The target is the Mu-like prophage FluMu N-terminal domain-containing protein from Rhizobium.

Target sequence: MAKAPTSSTEKTRRVPKIVVSAPGGPRRRAGYGFGPAETSFTEEQLGEAGETLIEAWRADPLLKVDVRIDEESEQETGNNDSQ

Starting nanobody, numbered sequentially along the chain: QVQLQESGGGLVQPGGSLRLSCAASGFFSSFYYLSWVRQAPEKGLEWVSTIDGFSDTTYYKDSVKGRFTVSRDNAKNTLYLQMNSLKPEDAAQYYCARSVELTLSDDDDMYDLRGQGTQVTVSS

The predicted pose of the binder on its target:
């Protein structure tokens, strides 16, 4: 379906994400594998276990955990799936 | 459902203490800043305190520093405000509020979620 143009008053969303990396090389924790490149997670991606996962990752001294805020257009979803 | 719900207000004498609670549901506080704001009758909204939900860094309005302490319990997804040495000018409806960015602002539009509030009354 062609999307209606909403160019005049389109809002962007400020979306907080948790980012995790393992600067010392591959590291698995709490069921996820990480490397030197950052992996990002939204709240929706973490689901019900989100705070538990974040706590487990923050407790691991080999992982770096931080918060990043992205700006996303409300019309643009999934455009980062170009693999 | 995404919401904030305050509790713990009441009537105290000047110099007294109260502990407010704010239960968060439908979101994780680690992603946000959480603030206490207040409004007295016929006055505008006033920012009181903020905690960074990720780092636990805290911020206070100058007039409450040393008397109020903001904190949170990640396991319960709950924000607290310990208020000591209460003064008549602290009487207000207290709200907890959420924002993606650090605001420290009296402007309600800078917050993306706010509860219904809990009343703090300080009577001589």

All structures and outcomes here are computed predictions, with nothing measured in a laboratory.

Problem. In the binder's CDR1, S30 hydrogen-bonds to target E51, F31 sits among target residues including P16, I18 and L46, and Y32 hydrogen-bonds to target E43. What do S30G, F31Y and Y32A do together?

Solution. The variant is predicted to bind more weakly, so the start remains the working design. No reliable pose emerges. Removing two hydrogen-bonding hydroxyls and adding one at a largely nonpolar patch could each contribute.

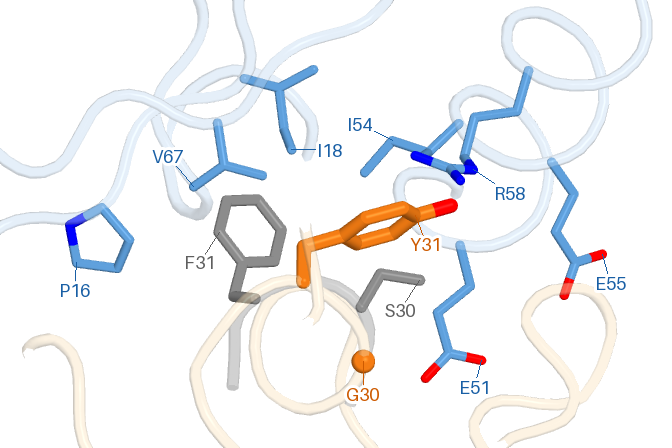
F31Y and S30G near target P16, I18 and E51, with old side chains gray, new ones orange and target residues blue. Each close-up shows one of several predicted models, with close polar atoms joined by dashes; the text counts only contacts that most of the models share.

Problem. Binder F28, also in CDR1, lies against target E43, G47, E48, G50 and E51, with a backbone hydrogen bond to E43. How does F28L fare?

Solution. It is predicted to bind much more tightly and becomes the working design. Leucine keeps the backbone bond and touches target E43, G50 and E51, while binder F31 loses target I54. Since the contacts shrink, the gain may reflect a better fit of the smaller side chain against this helical surface.

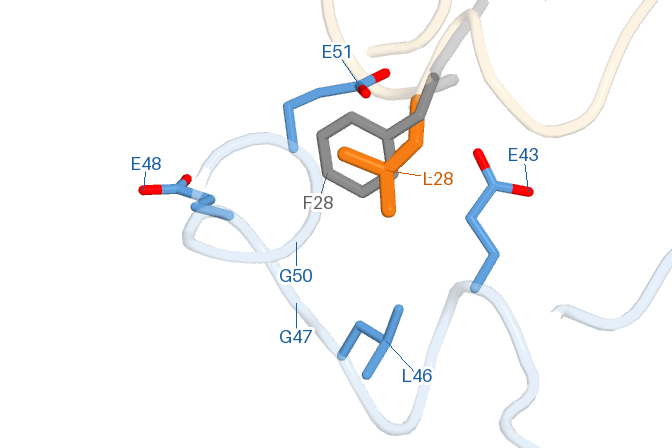
F28L beside target E43, G50 and E51.

Problem. Binder L28 touches target E43, G50 and E51. F54 in CDR2 rests on target I18, R58 and strand residues V65 to V67, and E101 in CDR3 forms a salt bridge with target R14. What follows from L28T, F54L and E101Y?

Solution. The predicted effect is negative. T28 loses target G50, L54 keeps the same partners, and Y101 gives up the salt bridge while spreading over target A2 to P5, R14 and I69. The added contact apparently does not repay the losses.

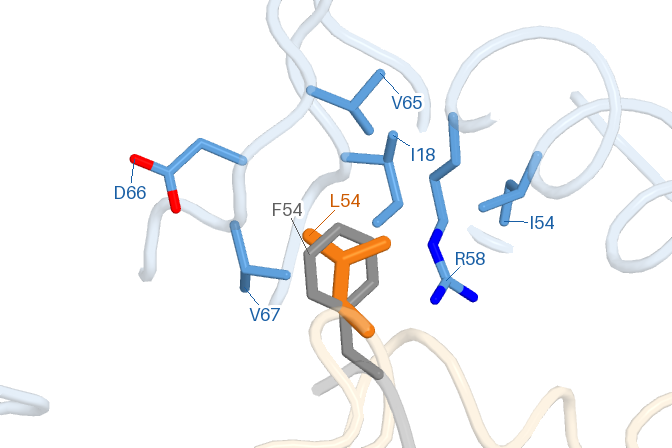
F54L beside target I18, R58 and V67.

Problem. Binder L28 covers target G50, and S30 hydrogen-bonds to target E51 through both backbone and side chain. What happens with L28F and S30G?

Solution. Much weaker binding is predicted, and the binder cannot be placed with confidence. L28F undoes a large gain, and glycine may add to the cost by removing a hydroxyl and loosening the loop.

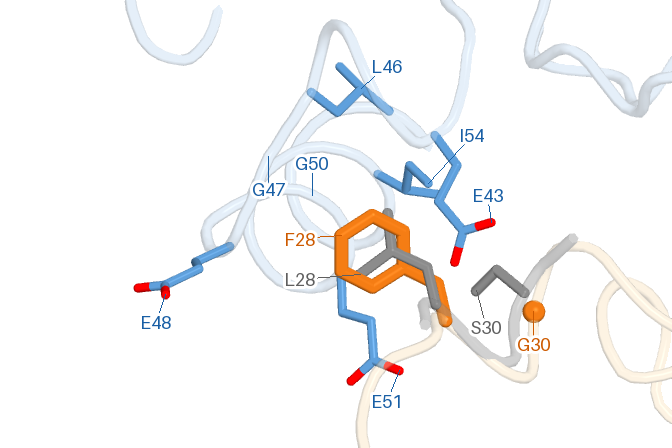
L28F and S30G near target E43, G50 and E51.

Problem. Binder F31 occupies the patch around target P16, I18 and L46, while Y32 hydrogen-bonds to target E43. How do F31K and Y32R perform?

Solution. The predicted effect is strongly negative, with no trustworthy pose. Although the target has glutamates nearby, placing a charge against its nonpolar residues is probably costly.

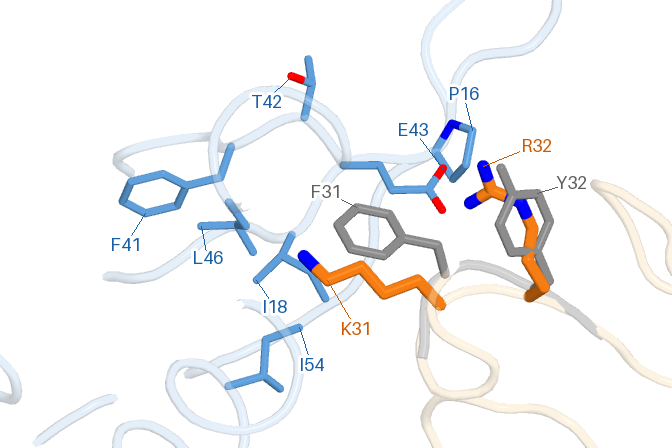
F31K and Y32R laid onto the earlier design's pose, near target P16, I18 and E43.

Problem. Binder F31 contacts target P16 to I18, T42, E43 and L46, and binder F54 contacts target I18, R58 and V65 to V67. What do F31M and F54L bring?

Solution. This pair is predicted to bind more tightly, and both mutations enter the working design. M31 gives up target T42 and L46, and L54 gives up target I18, but binder L28 now reaches target L46 and binder S30 reaches target I54. Slimmer hydrophobic residues may let the loops settle closer, though neither mutation can be credited alone.

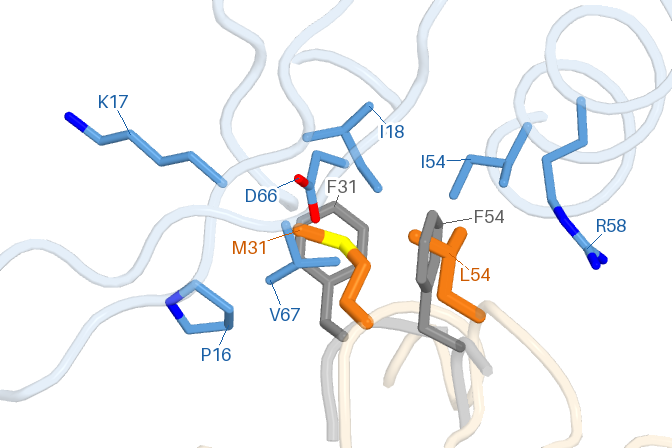
F31M and F54L near target P16, I18, R58 and V67.

Problem. Binder L28 touches target E43, L46, G50 and E51, M31 lies on target P16 to I18 and E43, and V100 in CDR3 meets target R14, P16 and I69. What is the effect of L28K, M31F and V100P?

Solution. Binding is predicted to be far weaker. K28 gains a hydrogen bond to the backbone of target G47 but leaves L46, F31 regains target T42 and L46, and P100 only grazes target R14 and I69. Lost nonpolar packing at binder positions 28 and 100 is a plausible cause.

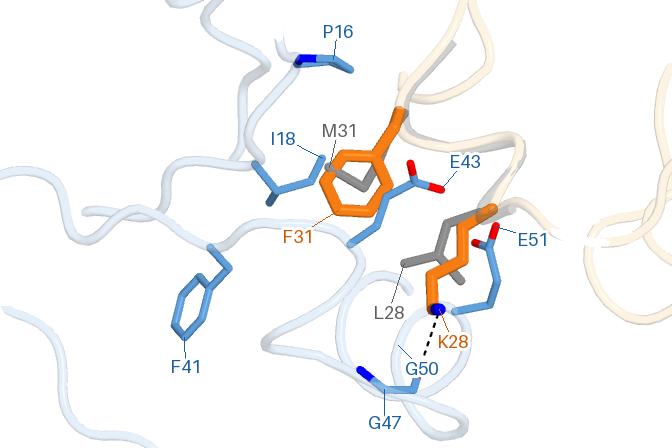
M31F and L28K near target P16, I18, E43 and G47.

Problem. Binder L28 sits by target L46 and G50, L54 by target R58 and V67, and V100 by target P16 and I69. How does a variant with L28M, L54Y and V100W compare?

Solution. It is predicted to bind much more weakly, and its placement is uncertain. Longer or bulkier side chains may crowd these sites, but there are no dependable contacts to check.

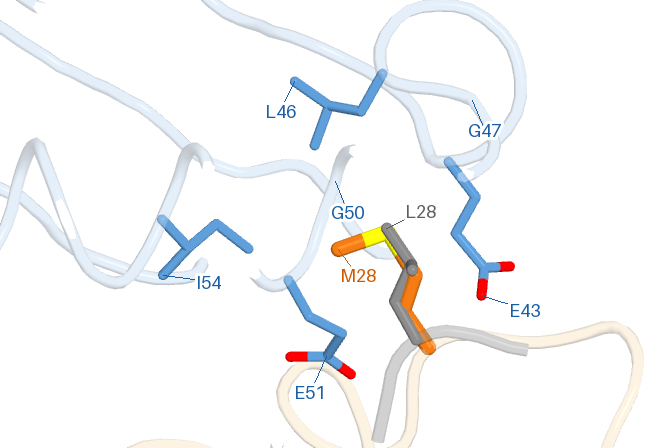
L28M beside target L46, G50 and E51.

Problem. Binder F27 in CDR1 only brushes target E43. What does F27Y do?

Solution. The predicted effect is negative. Y27 remains just as peripheral, and binder V100 loses contact with target P16. The local contacts do not explain the result.

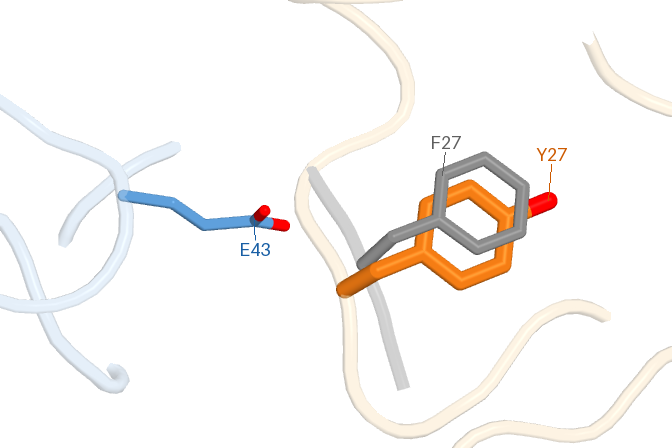
F27Y beside target E43.

Problem. Binder Y32 touches target P16 and hydrogen-bonds to target E43, while binder E101 pairs with target R14. What comes of Y32F and E101Y?

Solution. The variant is predicted to bind far more weakly. F32 retains only target P16, Y101 lies against target R14 and I69 without a salt bridge, and binder V100 loses target P16. The two lost polar interactions probably matter, in unknown shares.

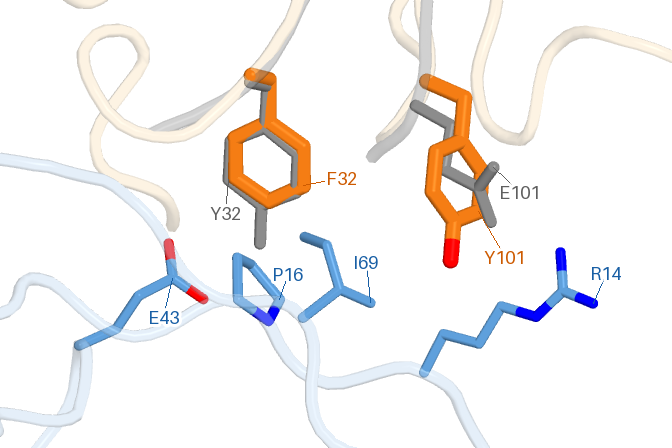
E101Y and Y32F near target R14, P16, E43 and I69.

Problem. Binder L28 rests against target L46 and G50, and L54 against target R58 and V65 to V67. What if they become charged, through L28K and L54E?

Solution. A large negative effect is predicted, without a credible pose. Opposite charges are available nearby, but both sites seem to prefer nonpolar contact, and target D66 could repel the new glutamate.

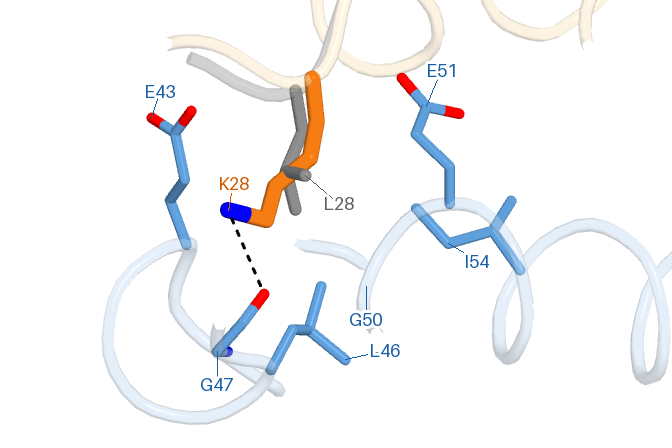
L28K beside target E43, L46 and E51.

Problem. Binder L28 and Y32 both hydrogen-bond to target E43, the first by its backbone and the second by its side chain. How do L28K and Y32A fare?

Solution. Predicted binding is much weaker, and the pose is unresolved. Alanine removes both ring and hydroxyl, which likely compounds the loss of leucine's fit.

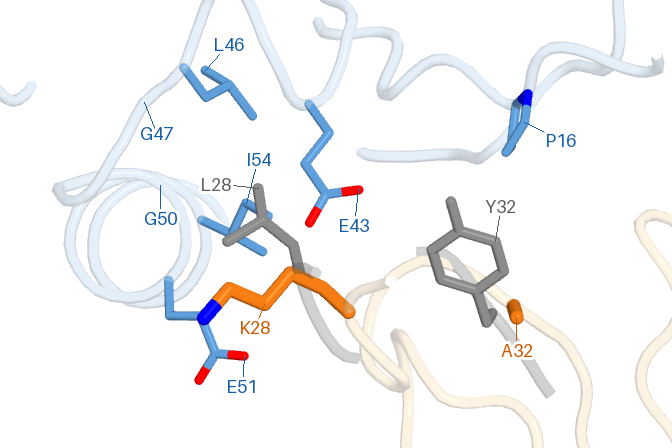
L28K and Y32A near target P16, E43 and G50.

Problem. The side chain of binder L28 spans target E43, L46, G50 and E51. What does L28G do alone?

Solution. It is predicted to bind far more weakly. The backbone bond to target E43 survives, but the packing at this position vanishes, and binder M31 loses target K17. This single mutation suggests that the leucine side chain supplies something the backbone bond cannot replace.

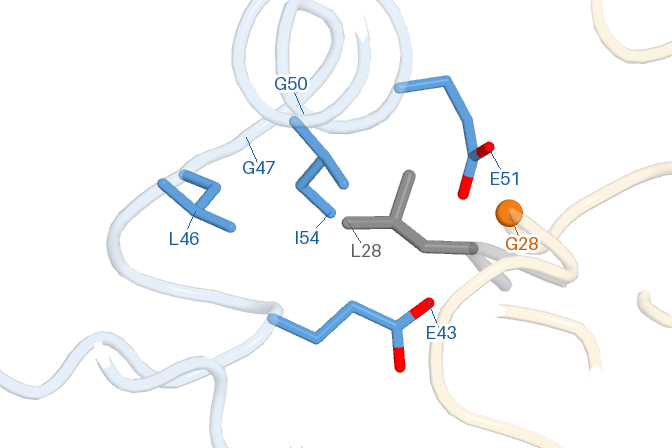
L28G beside target E43, L46, G50 and E51.

Problem. Binder V100 touches target R14, P16 and I69, and binder E101 touches target I69 and forms a salt bridge with R14. What results from V100L and E101M?

Solution. Weaker binding is predicted. L100 keeps valine's partners, whereas M101 merely rests against target R14. The missing charge pair is the likelier cause, although it is not tested separately.

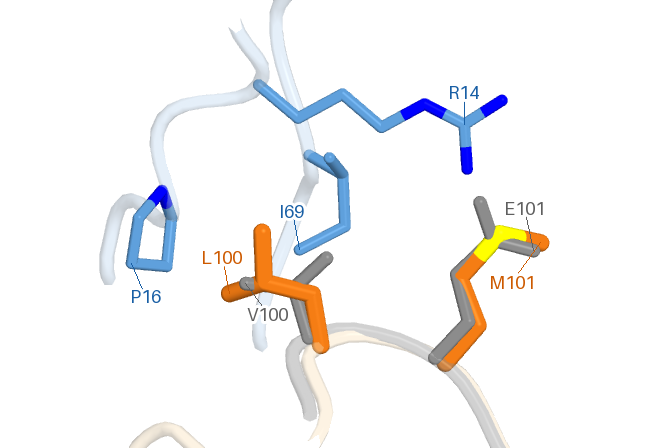
V100L and E101M near target R14, P16 and I69.

Problem. Binder F27 makes only glancing contact with the acidic target residue E43. How does F27R compare?

Solution. The predicted effect is strongly negative, even though arginine forms a salt bridge with target E43 and a hydrogen bond to the backbone of target G47. These contacts do not account for the loss. Since tyrosine also costs something here, phenylalanine may help support the shape of CDR1.

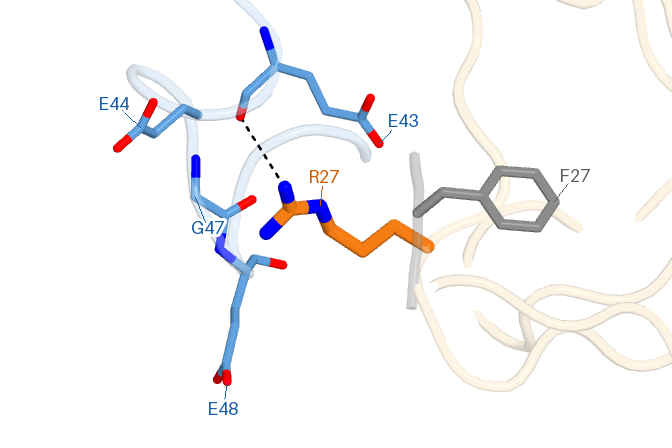
F27R beside target E43 and G47.

Problem. Binder L28 covers target L46 and G50, and M31 meets target P16 to I18 and E43. What happens when L28G is combined with M31F?

Solution. This variant is predicted to bind much more weakly. The pose shifts, G28 keeps only its backbone bond, and F31 adds target T42 and I54. A larger residue at binder position 31 apparently cannot make up for the missing leucine.

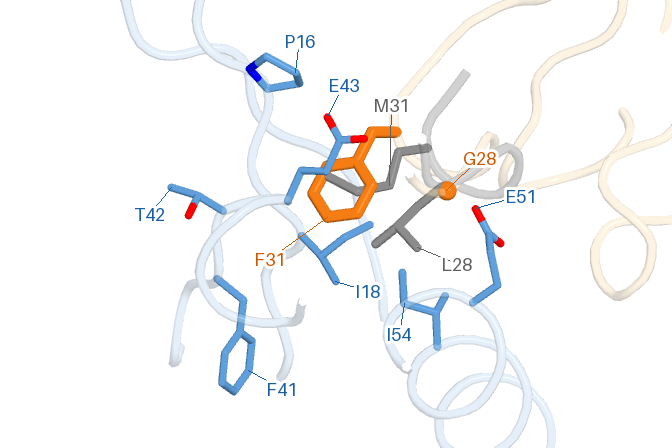
M31F and L28G near target P16, I18, E43 and I54.

Problem. Binder F27 skims target E43, while L28 contacts target E43, L46, G50 and E51. What do F27W and L28F do?

Solution. Far weaker binding is expected. W27 now leans on target E43, and F28 has all of leucine's partners, so the contacts offer no explanation. The result does agree with the earlier preference for leucine over phenylalanine at binder position 28.

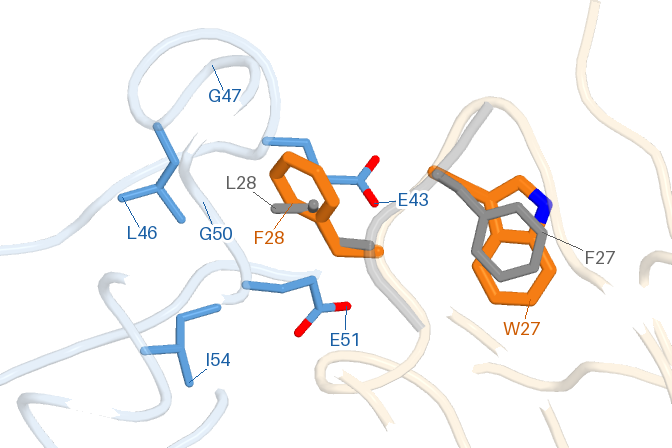
L28F and F27W near target E43, L46 and G50.

Problem. Binder S29 in CDR1 makes a backbone hydrogen bond to target E51, M31 lies on target P16 to I18 and E43, and S55 in CDR2 scarcely reaches target R58. What is the effect of S29R, M31F and S55D?

Solution. The predicted effect is positive, and all three mutations join the working design. R29 keeps the backbone bond and adds packing and a salt bridge with target E51. F31 regains target T42 and L46 as binder L28 releases L46, and D55 still hardly meets target R58. The new salt bridge is a reasonable explanation, but no variant isolates it.

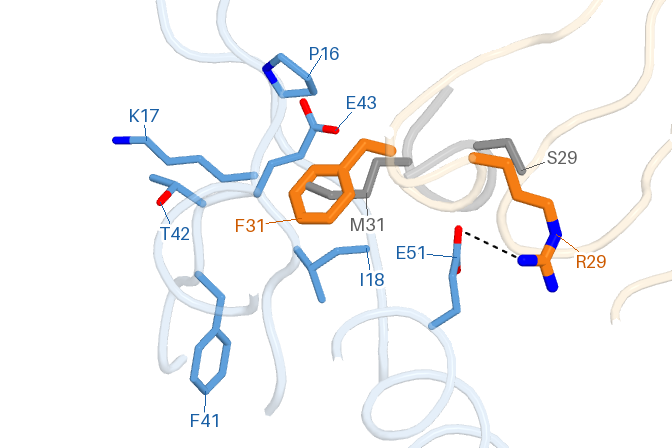
M31F and S29R near target P16, I18, T42 and E51.

Problem. Binder L28 touches target E43, G50 and E51, V100 touches target P16 and I69, and E101 pairs with target R14. How do L28F, V100M and E101F perform?

Solution. Together they are predicted to bind much more weakly, leaving the working design unchanged. F28 adds target G47, M100 adds target R14 and F101 adds target I69, but the salt bridge is gone. That loss and the return of phenylalanine at binder position 28 probably outweigh the extra contact.

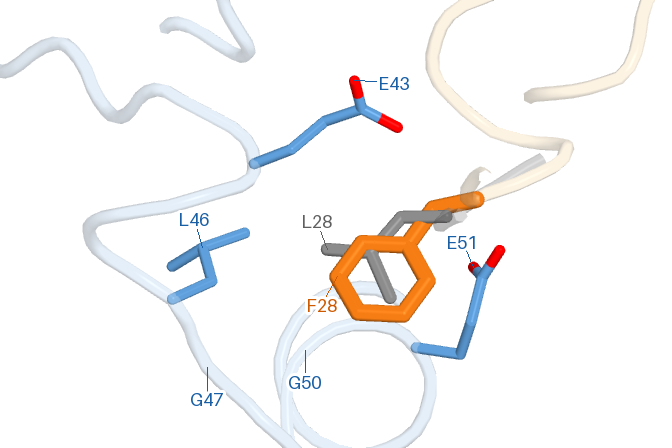
L28F beside target E43, G47, G50 and E51.

The best design carries F28L, S29R, F54L and S55D, and is predicted to bind far more tightly than the start, with a confidently modelled interface.

Final sequence: QVQLQESGGGLVQPGGSLRLSCAASGFLRSFYYLSWVRQAPEKGLEWVSTIDGLDDTTYYKDSVKGRFTVSRDNAKNTLYLQMNSLKPEDAAQYYCARSVELTLSDDDDMYDLRGQGTQVTVSS

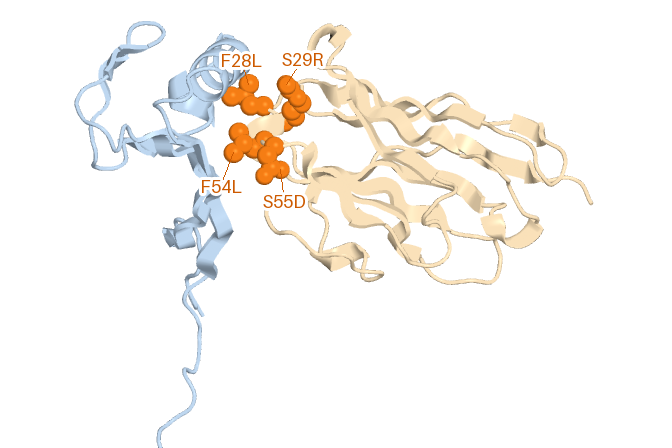
The whole final complex, with the target pale blue, the binder pale orange and the side chains that differ from the start as orange spheres.

The predictions favor a binder whose CDR1 carries most of the interface. The clearest preference is leucine at position 28, against target E43, G50 and E51, where both phenylalanine and glycine do much worse. Binder position 31 suits a hydrophobic residue, phenylalanine or methionine, on target P16 and I18. Around these, the favored design has R29 and S30 engaging target E51 and Y32 hydrogen-bonding to target E43. In the other loops, it places L54 against target R58 and V65 to V67, a compact V100 on target P16 and I69, and an acidic E101 opposite target R14. Apart from position 28, these preferences rest on combined mutations and are less certain.

The predictions argue against replacing binder F27, putting charges at binder positions 28, 31 or 54, and stripping the polar groups from S30, Y32 or E101. They also caution against adding bulk simply to touch more of this target, since variants with wider contact are often predicted to bind more weakly.